Designing a nanobody against the bacterial toxin HicA

This site on HicA poses a problem of mixed chemistry. Its largely helical surface sets small alanines and other nonpolar residues among acidic and basic side chains, so a binder has to cover the greasy patches while leaving nearby charges with either a partner or access to water.

The target sequence is: MKVDDVVARMAANPRNVRYADLVRVCEHHFGTPRRSGGSHAVFRTPWPGDPRVNIQDDHGKAKAYQVRQVLAAIDRLTEGGAT

The starting nanobody (VHH) is: EVQLVESGGGVVQPGGSLRLSCAASGFRISRVLMYWYRQAAGIERELIASITREGGIYYVDSVKGRFTISRDNSENTMYLQMNSLRAEDTGLYYCARRGPFDPDYRDDNGEWPMYWGQGTLVTVSS

A model of the two together, with the target as the first chain:
């Protein structure tokens, strides 16, 4: 399943997203996590101050508010383009 | 300034069709996830369709096969073609995009801040 299809599913139902799928989406958009271990991963962003994208494994599921944060981060990344 | 303006709502009979438009300004619809929501009287807004930057599409089960989301990037406008309309489709239809990323924000009751249009009313009645 393409990453874009996962993004569409995340947007539709942020309360029912597998952690592994959220990790895959974040790796695609933000690269290798700066910290990864146990129950969470932290991704760098290209923006001033390096605001972080942090996602946590909750018994195999992603946390809904983090899914929503990731969706907003993807929009910011793609709206700004390569600049 | 981000603005979203819906149009195309109206009164139709069951089985009829309408095409809604969402004209955007202040951003490019081709670069972000875009959504259609609807709200019937007395209930919360319901996500009914979305389209991703790369064209990934979601529909809620109740509209699959009847509604079609699309966009015209050159006109910066998103559309919702609604066919085979039913009484339960009656409601105020909104287009939306997600609000800005804030790593410190945590929504208490489920929804990330969104930019909304004013809505366009669809009434399906005989």
């Amino acid at each position: 399943m393409k990453v874009d299809d996962v993004v569409a599913r995340m947007a539709a139902n942020p309360r029912n997203v597998r952690y592994a799928d959220l990790v895959r989406v974040c790796e695609h958009h933000f690269g290798t996590p700066r910290r990864s271990g146990g129950s969470h991963a932290v991704f760098r962003t290209p923006w001033p101050g390096d605001p972080r994208v942090n996602i946590q494994d909750d018994h195999g599921k992603a946390k809904a508010y983090q899914v929503r944060q990731v969706l907003a981060a993807i929009d910011r990344l793609t709206e700004g383009g390569a600049t | 300034e981000v603005q979203l303006v819906e149009s195309g709502g109206g009164v139709v009979q069951p089985g009829g069709s309408l095409r809604l438009s969402c004209a955007a300004s202040g951003f490019r619809i081709s670069r972000v996830l875009m959504y259609w929501y609807r709200q019937a009287a007395g209930i919360e807004r319901e996500l009914i369709a979305s389209i991703t930057r790369e064209g990934g599409i979601y529909y809620v089960d109740s509209v699959k096969g009847r509604f079609t989301i699309s966009r015209d990037n050159s006109e910066n406008t998103m559309y919702l073609q609604m066919n085979s309309l039913r009484a339960e489709d009656t409601g105020l239809y909104y287009c939306a995009r997600r609000g800005p990323f804030d790593p410190d924000y945590r929504d208490d009751n489920g929804e990330w801040p969104m930019y909304w249009g004013q809505g366009t009313l669809v009434t399906v009645s005989s």

All structures and binding outcomes here come from computed predictions, with nothing measured. Numbering is sequential along each chain and follows no antibody scheme. Residues marked as the target's or HicA's belong to the toxin, and all others to the binder.

At the start, the nanobody's first binding loop, CDR1, lies against target A11, D75, T78 and E79. CDR2 meets target D4, A8 and A12, while CDR3 spreads around target R68, Q69 and A72. Each design is made from the running best and compared with it.

1. How do F to L at position 27, P to L at position 103 and D to N at position 107 alter recognition of the target? Predicted recognition worsens greatly, so the starting design stays. Originally F27 grazes target E79, P103 rests on target P51, and D107 forms a salt bridge with target R68. The variant cannot be placed reliably. Losing a charge pair and proline's rigidity may unsettle CDR3, but no substitution is tested alone.

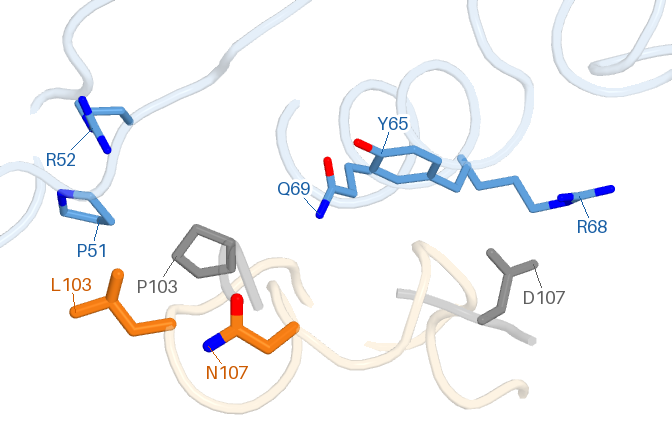
P to L at 103 and D to N at 107 are overlaid on the earlier pose near target P51, R68 and Q69, with old side chains gray, new ones orange and target residues blue. The close-ups each come from a single predicted structure, whose polar contacts are dashed; the text follows the consensus of the predictions, so the two can differ.

2. After R to H at position 53, G to A at position 99 and W to Y at position 112, does the binder attach better? Yes, it is predicted to, and this becomes the running best. H53 still lies against target T78, A99 only brushes target A72, and Y112 keeps tryptophan's packing on target R68 and A72 but not Q69. Elsewhere, F101 gains target R76 and Y105 gains target Y65. CDR3 may settle more favorably, though the credit belongs to the group.

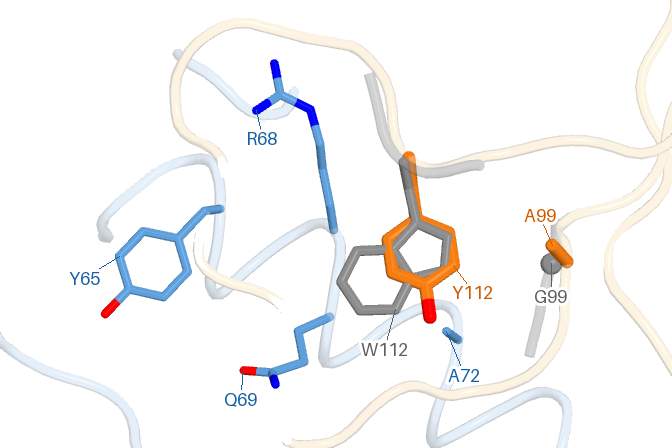
W to Y at 112 and G to A at 99 appear with target Y65, R68, Q69 and A72.

3. Does Y to P at position 112 make this a weaker binder? Yes, weaker in the prediction, and it is dropped. Proline keeps contact with target R68 but loses target A72, and Y105 comes away from target Y65. Its short ring covers less surface, and its constrained backbone may distort CDR3.

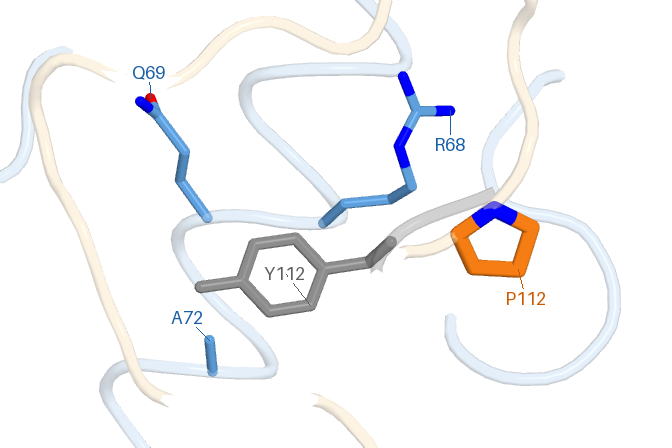
Y to P at 112 is shown with target R68, Q69 and A72.

4. What are H to S at position 53 and R to P at position 98 likely to do to binding? They are predicted to diminish it, so the pair is rejected. Serine scarcely reaches target T78. In CDR3, proline gives up arginine's packing against target L71 and A72, while T52 loses its hydrogen bond to target D4. Shorter side chains plausibly leave the helix less well covered.

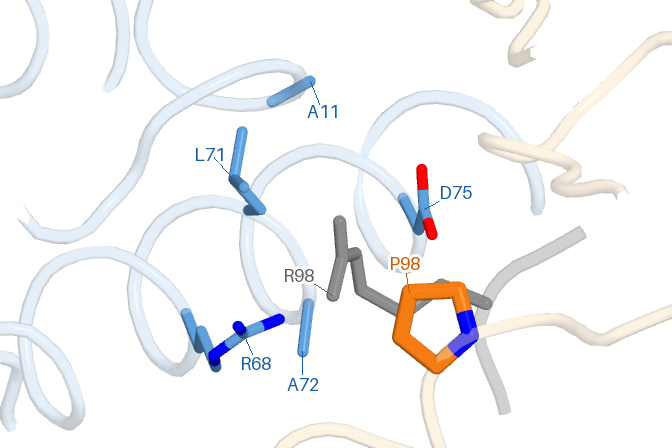
R to P at 98 is shown with target L71, A72 and D75.

5. With R to P at position 98 and Y to W at position 112, would you call the binder stronger or weaker? Weaker, as modelled, and the running best stands. Tryptophan regains target Q69, but proline again abandons target L71 and A72. The recurrence casts suspicion on proline, although the return to tryptophan may contribute.

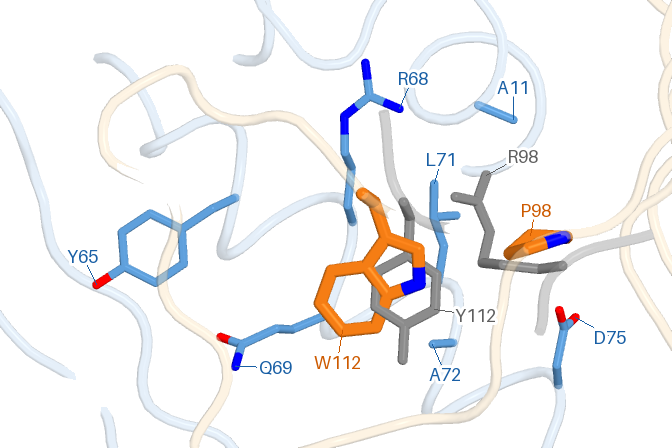
R to P at 98 and Y to W at 112 appear with target R68, Q69, L71 and A72.

6. How does G to S at position 55 alter recognition? Predicted recognition is essentially unchanged, and glycine stays. Either residue merely skims target D4, suggesting that this CDR2 position has room for a small side chain but little to offer it.

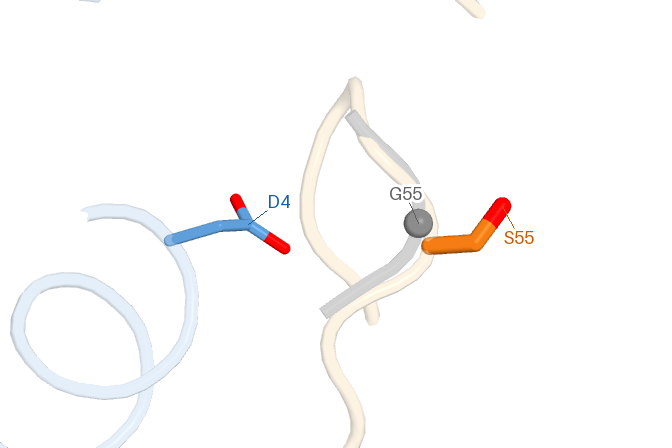
G to S at 55 is shown beside target D4.

7. After R to D at position 98 and Y to D at position 112, does the binder attach better? No, it is predicted to attach far less well and is discarded. The old side chains together cover target R68, L71 and A72, whereas the variant has no dependable bound structure. Despite the nearby positive charge, short carboxylates probably suit this partly nonpolar patch poorly, because removing their water is costly.

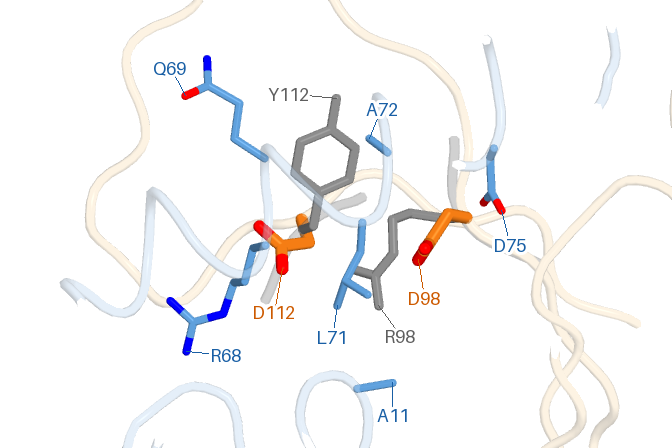
R to D at 98 and Y to D at 112 are overlaid on the earlier pose near target R68, L71 and A72.

8. Does T to I at position 52 weaken the binder? Yes, computed binding is weaker, so threonine stays. Isoleucine still touches target D4 and A8 but lacks the hydroxyl that hydrogen-bonds to that aspartate. The backbone bond from G56 to target D4 also disappears. This single substitution suggests that packing cannot replace CDR2's polar contacts.

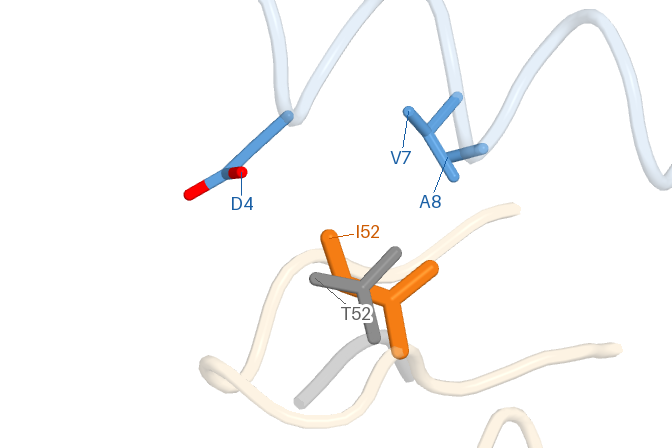
T to I at 52 is shown with target D4, V7 and A8.

9. What are Y to V at position 58, G to D at position 110 and Y to Q at position 112 likely to do to binding? Little, by prediction, and none is kept. Valine preserves packing on target A8 and A12, and aspartate preserves the backbone hydrogen bond to target R68. Glutamine loses target A72, while R98 gains packing on target R68 at the price of bringing like charges together. Losing that alanine contact is thus tolerable here, hinting that proline's trouble at 112 involves its backbone.

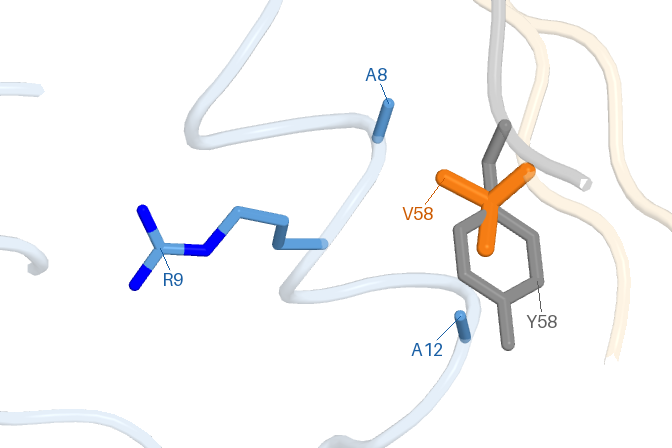
Y to V at 58 is shown with target A8, R9 and A12.

10. With G to T at position 55 and R to L at position 97, is the binder stronger or weaker? Much weaker, as predicted, and it is set aside. No trustworthy pose emerges. G55 hardly meets target D4, whereas R97 in CDR3 forms a salt bridge with target E79 that leucine cannot make. That loss is the likelier cause, though branched threonine might not fit where serine does.

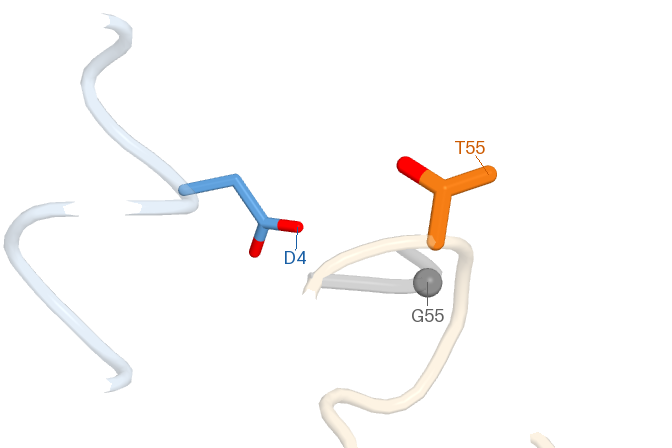
G to T at 55 is overlaid on the earlier pose beside target D4.

11. How does R to K at position 31 alter recognition? Modelled recognition is about the same, and arginine remains. Lysine retains the packing against target T78 and E79 and the backbone hydrogen bond to target T78. Either long, positive side chain seems to serve at this CDR1 position.

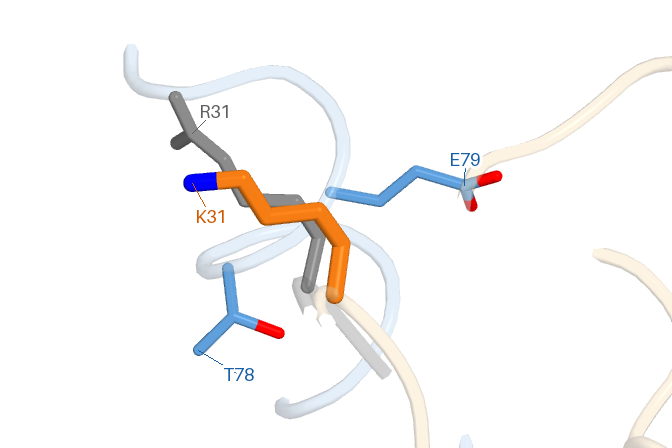
R to K at 31 is shown with target T78 and E79.

12. After S to A at position 50 and D to A at position 108, does the binder attach better? No, predicted attachment is about as before, and neither is adopted. The alanines give up serine's faint touch on target A8 and aspartate's packing on target Y65. These contacts may be dispensable, or offset by Y112 gaining target Q69.

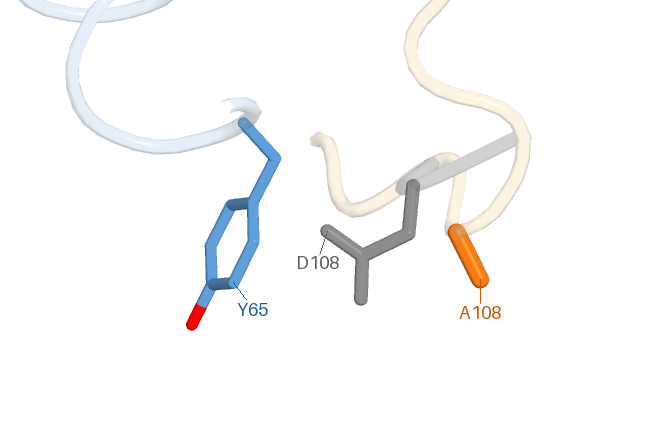
D to A at 108 is shown beside target Y65.

13. Does G to T at position 56 make this a weaker binder? No, a stronger one by prediction, and it becomes the running best. Glycine hydrogen-bonds to target D4 through its backbone, whereas threonine uses its side chain. A hydroxyl suits the carboxylate, and replacing flexible glycine may also steady CDR2.

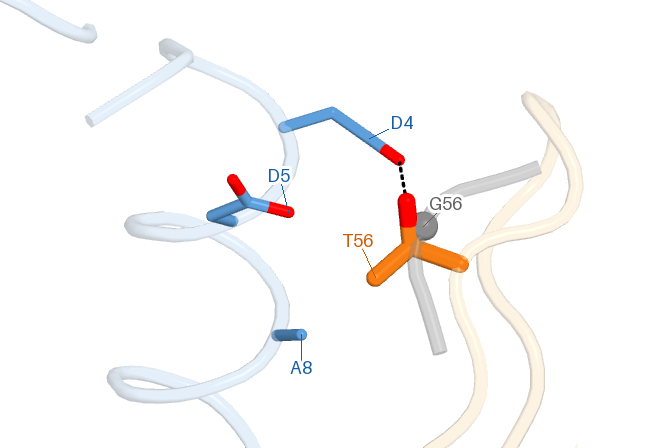
G to T at 56 is shown with target D4, D5 and A8.

14. What are H to S at position 53 and R to Y at position 98 likely to do to binding? They are expected to enhance it, and both enter the running best. Serine again loses packing on target T78. Tyrosine keeps target L71 and A72 covered while adding packing and a hydrogen bond to target R68, and Y35 gains a bond to the backbone of target A11. A neutral ring plausibly suits this neighborhood better than another positive charge, though its effect is not isolated.

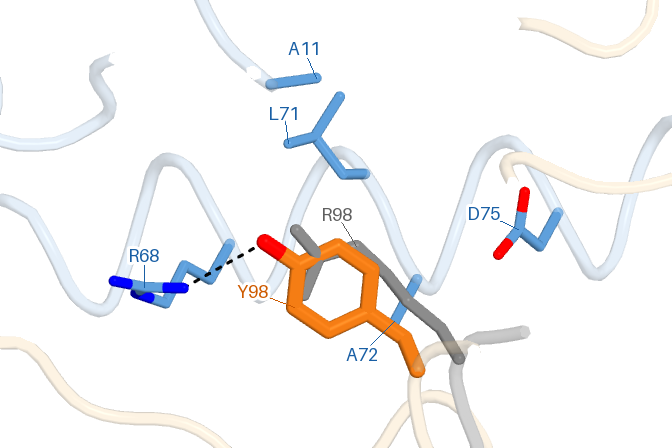
R to Y at 98 is shown with target R68, L71 and A72.

15. With L to Y at position 33, S to E at position 53 and E to R at position 111, is the result stronger or weaker? Far weaker in the model, and it is rejected. Tyrosine trades leucine's contact with target A11 for target V7 and I74, and glutamate reaches target T78. Arginine forfeits the salt bridge from E111 to target R15, while Y35 and T52 lose their hydrogen bonds. Extra bulk in CDR1 and charge reversal in CDR3 could each be responsible.

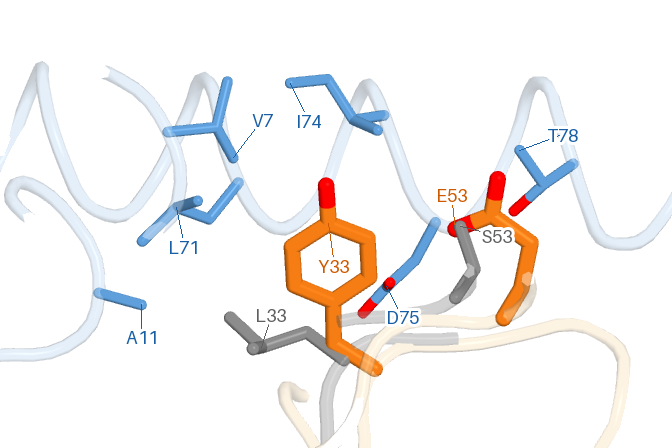
L to Y at 33 and S to E at 53 appear with target V7, A11, L71, I74 and T78.

16. How do L to K at position 33, Y to K at position 58 and Y to V at position 112 alter recognition? Computed recognition worsens sharply, so none is kept. K33 leaves target A11 and L71, V112 loses target A72, and R31 slips off target T78 and E79. K58 exchanges target A12 for target A8 and a salt bridge with target D5, which apparently cannot repay the lost packing.

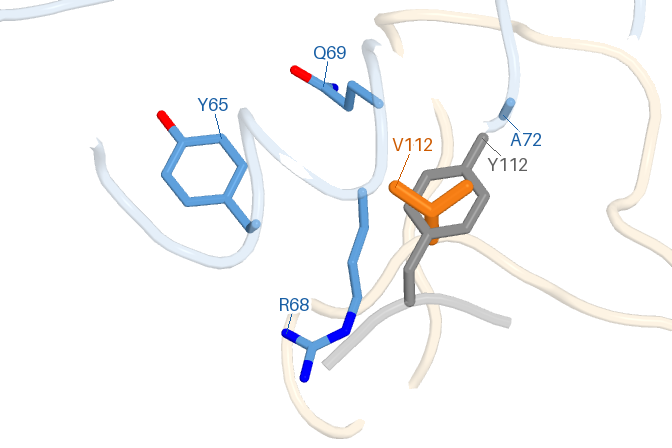
Y to V at 112 is shown with target R68, Q69 and A72.

17. After L to D at position 33, T to I at position 52 and Y to A at position 112, does the binder attach better? No, far less well by prediction, and the running best holds. With no credible pose, only the old contacts offer clues. Aspartate would face nonpolar target A11 and L71, isoleucine removes a hydroxyl partner for target D4, and alanine removes the ring covering target R68, Q69 and A72.

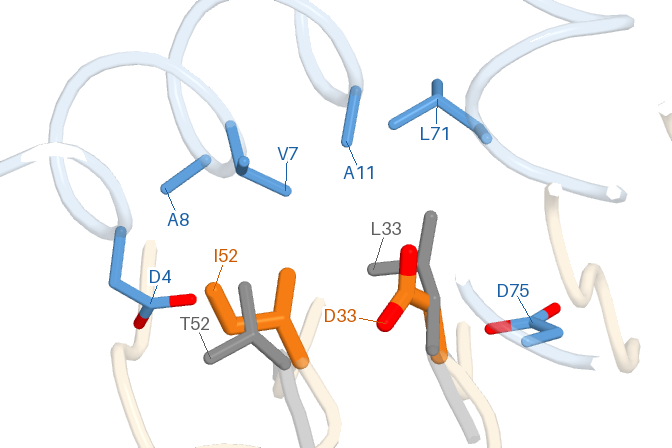
L to D at 33 and T to I at 52 are overlaid on the earlier pose near target D4, A11 and L71.

18. Do L to I at position 33, S to R at position 53 and R to S at position 97 weaken the binder? Yes, greatly in the prediction, and they are dropped. The binder's placement becomes uncertain. Isoleucine changes the shape facing target A11 and L71, arginine adds bulk near target T78, and serine cannot form the salt bridge to target E79. The parallel with design 10 implicates losing R97, without proving it.

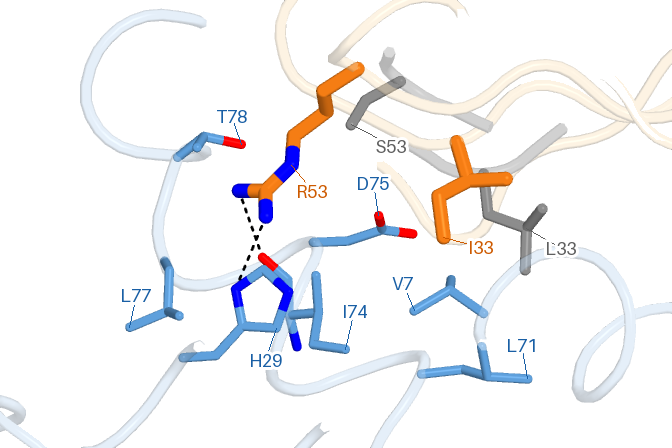
L to I at 33 and S to R at 53 appear with target V7, L71, D75 and T78.

19. What are Y to P at position 98 and N to D at position 109 likely to do to binding? They are predicted to diminish it, and neither is retained. Aspartate preserves the backbone hydrogen bond to target R15. Proline loses tyrosine's bond to target R68 and its packing on target R68, L71 and A72, making it the more probable cause.

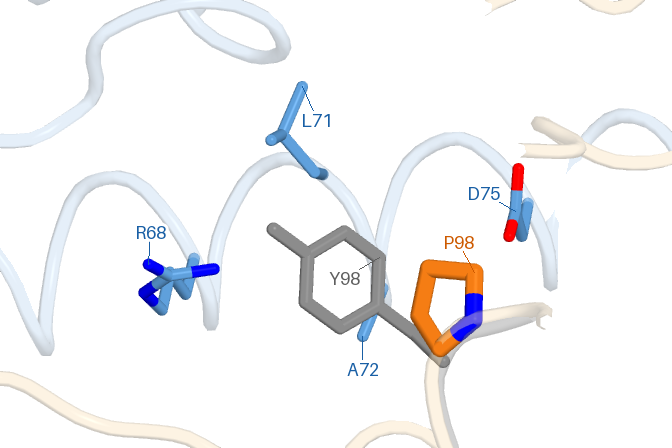
Y to P at 98 is shown with target R68, L71, A72 and D75.

Design 14 is the overall best, with far better predicted binding than the start and a confidently modelled interface. Its net substitutions are R to S at position 53, G to T at position 56, R to Y at position 98, G to A at position 99 and W to Y at position 112.

Its sequence is: EVQLVESGGGVVQPGGSLRLSCAASGFRISRVLMYWYRQAAGIERELIASITSEGTIYYVDSVKGRFTISRDNSENTMYLQMNSLRAEDTGLYYCARYAPFDPDYRDDNGEYPMYWGQGTLVTVSS

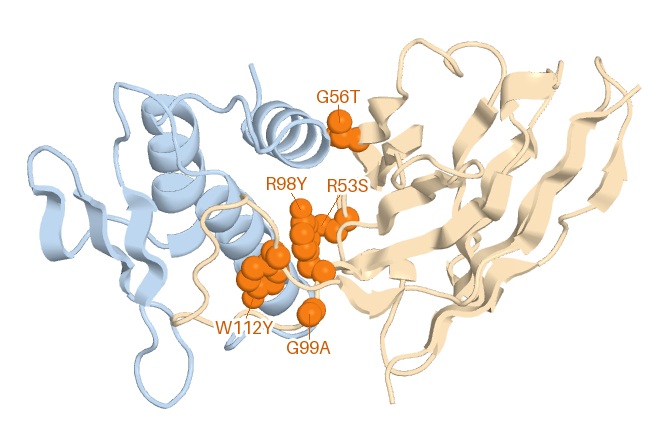
The final complex shows the target in pale blue and the binder in pale orange, with side chains that differ from the start as orange spheres.

For this target, the predictions favor nonpolar packing bordered by matched polar partners. Leucine at 33 covers HicA's A11 and L71, while tyrosines at 98 and 112 cover the helix around HicA's R68 and A72. Threonines at 52 and 56 offer hydroxyls to HicA's D4, a preference supported by single substitutions. Arginine at 97 pairs with HicA's E79 and glutamate at 111 with HicA's R15, although the evidence for these comes from combined changes. The aromatic F101 lies against HicA's W47, V53 and A73, but no substitution tests it.

The predictions tolerate lysine at 31 and serine at 55 and, in the combinations tried, changes at 50, 58, 108 and 110. They disfavor proline at 98 or 112, aspartates at both together, and isoleucine at 52. Every design that replaces L33 or R97 also fares far worse, always alongside other substitutions, so the predictions favor keeping both.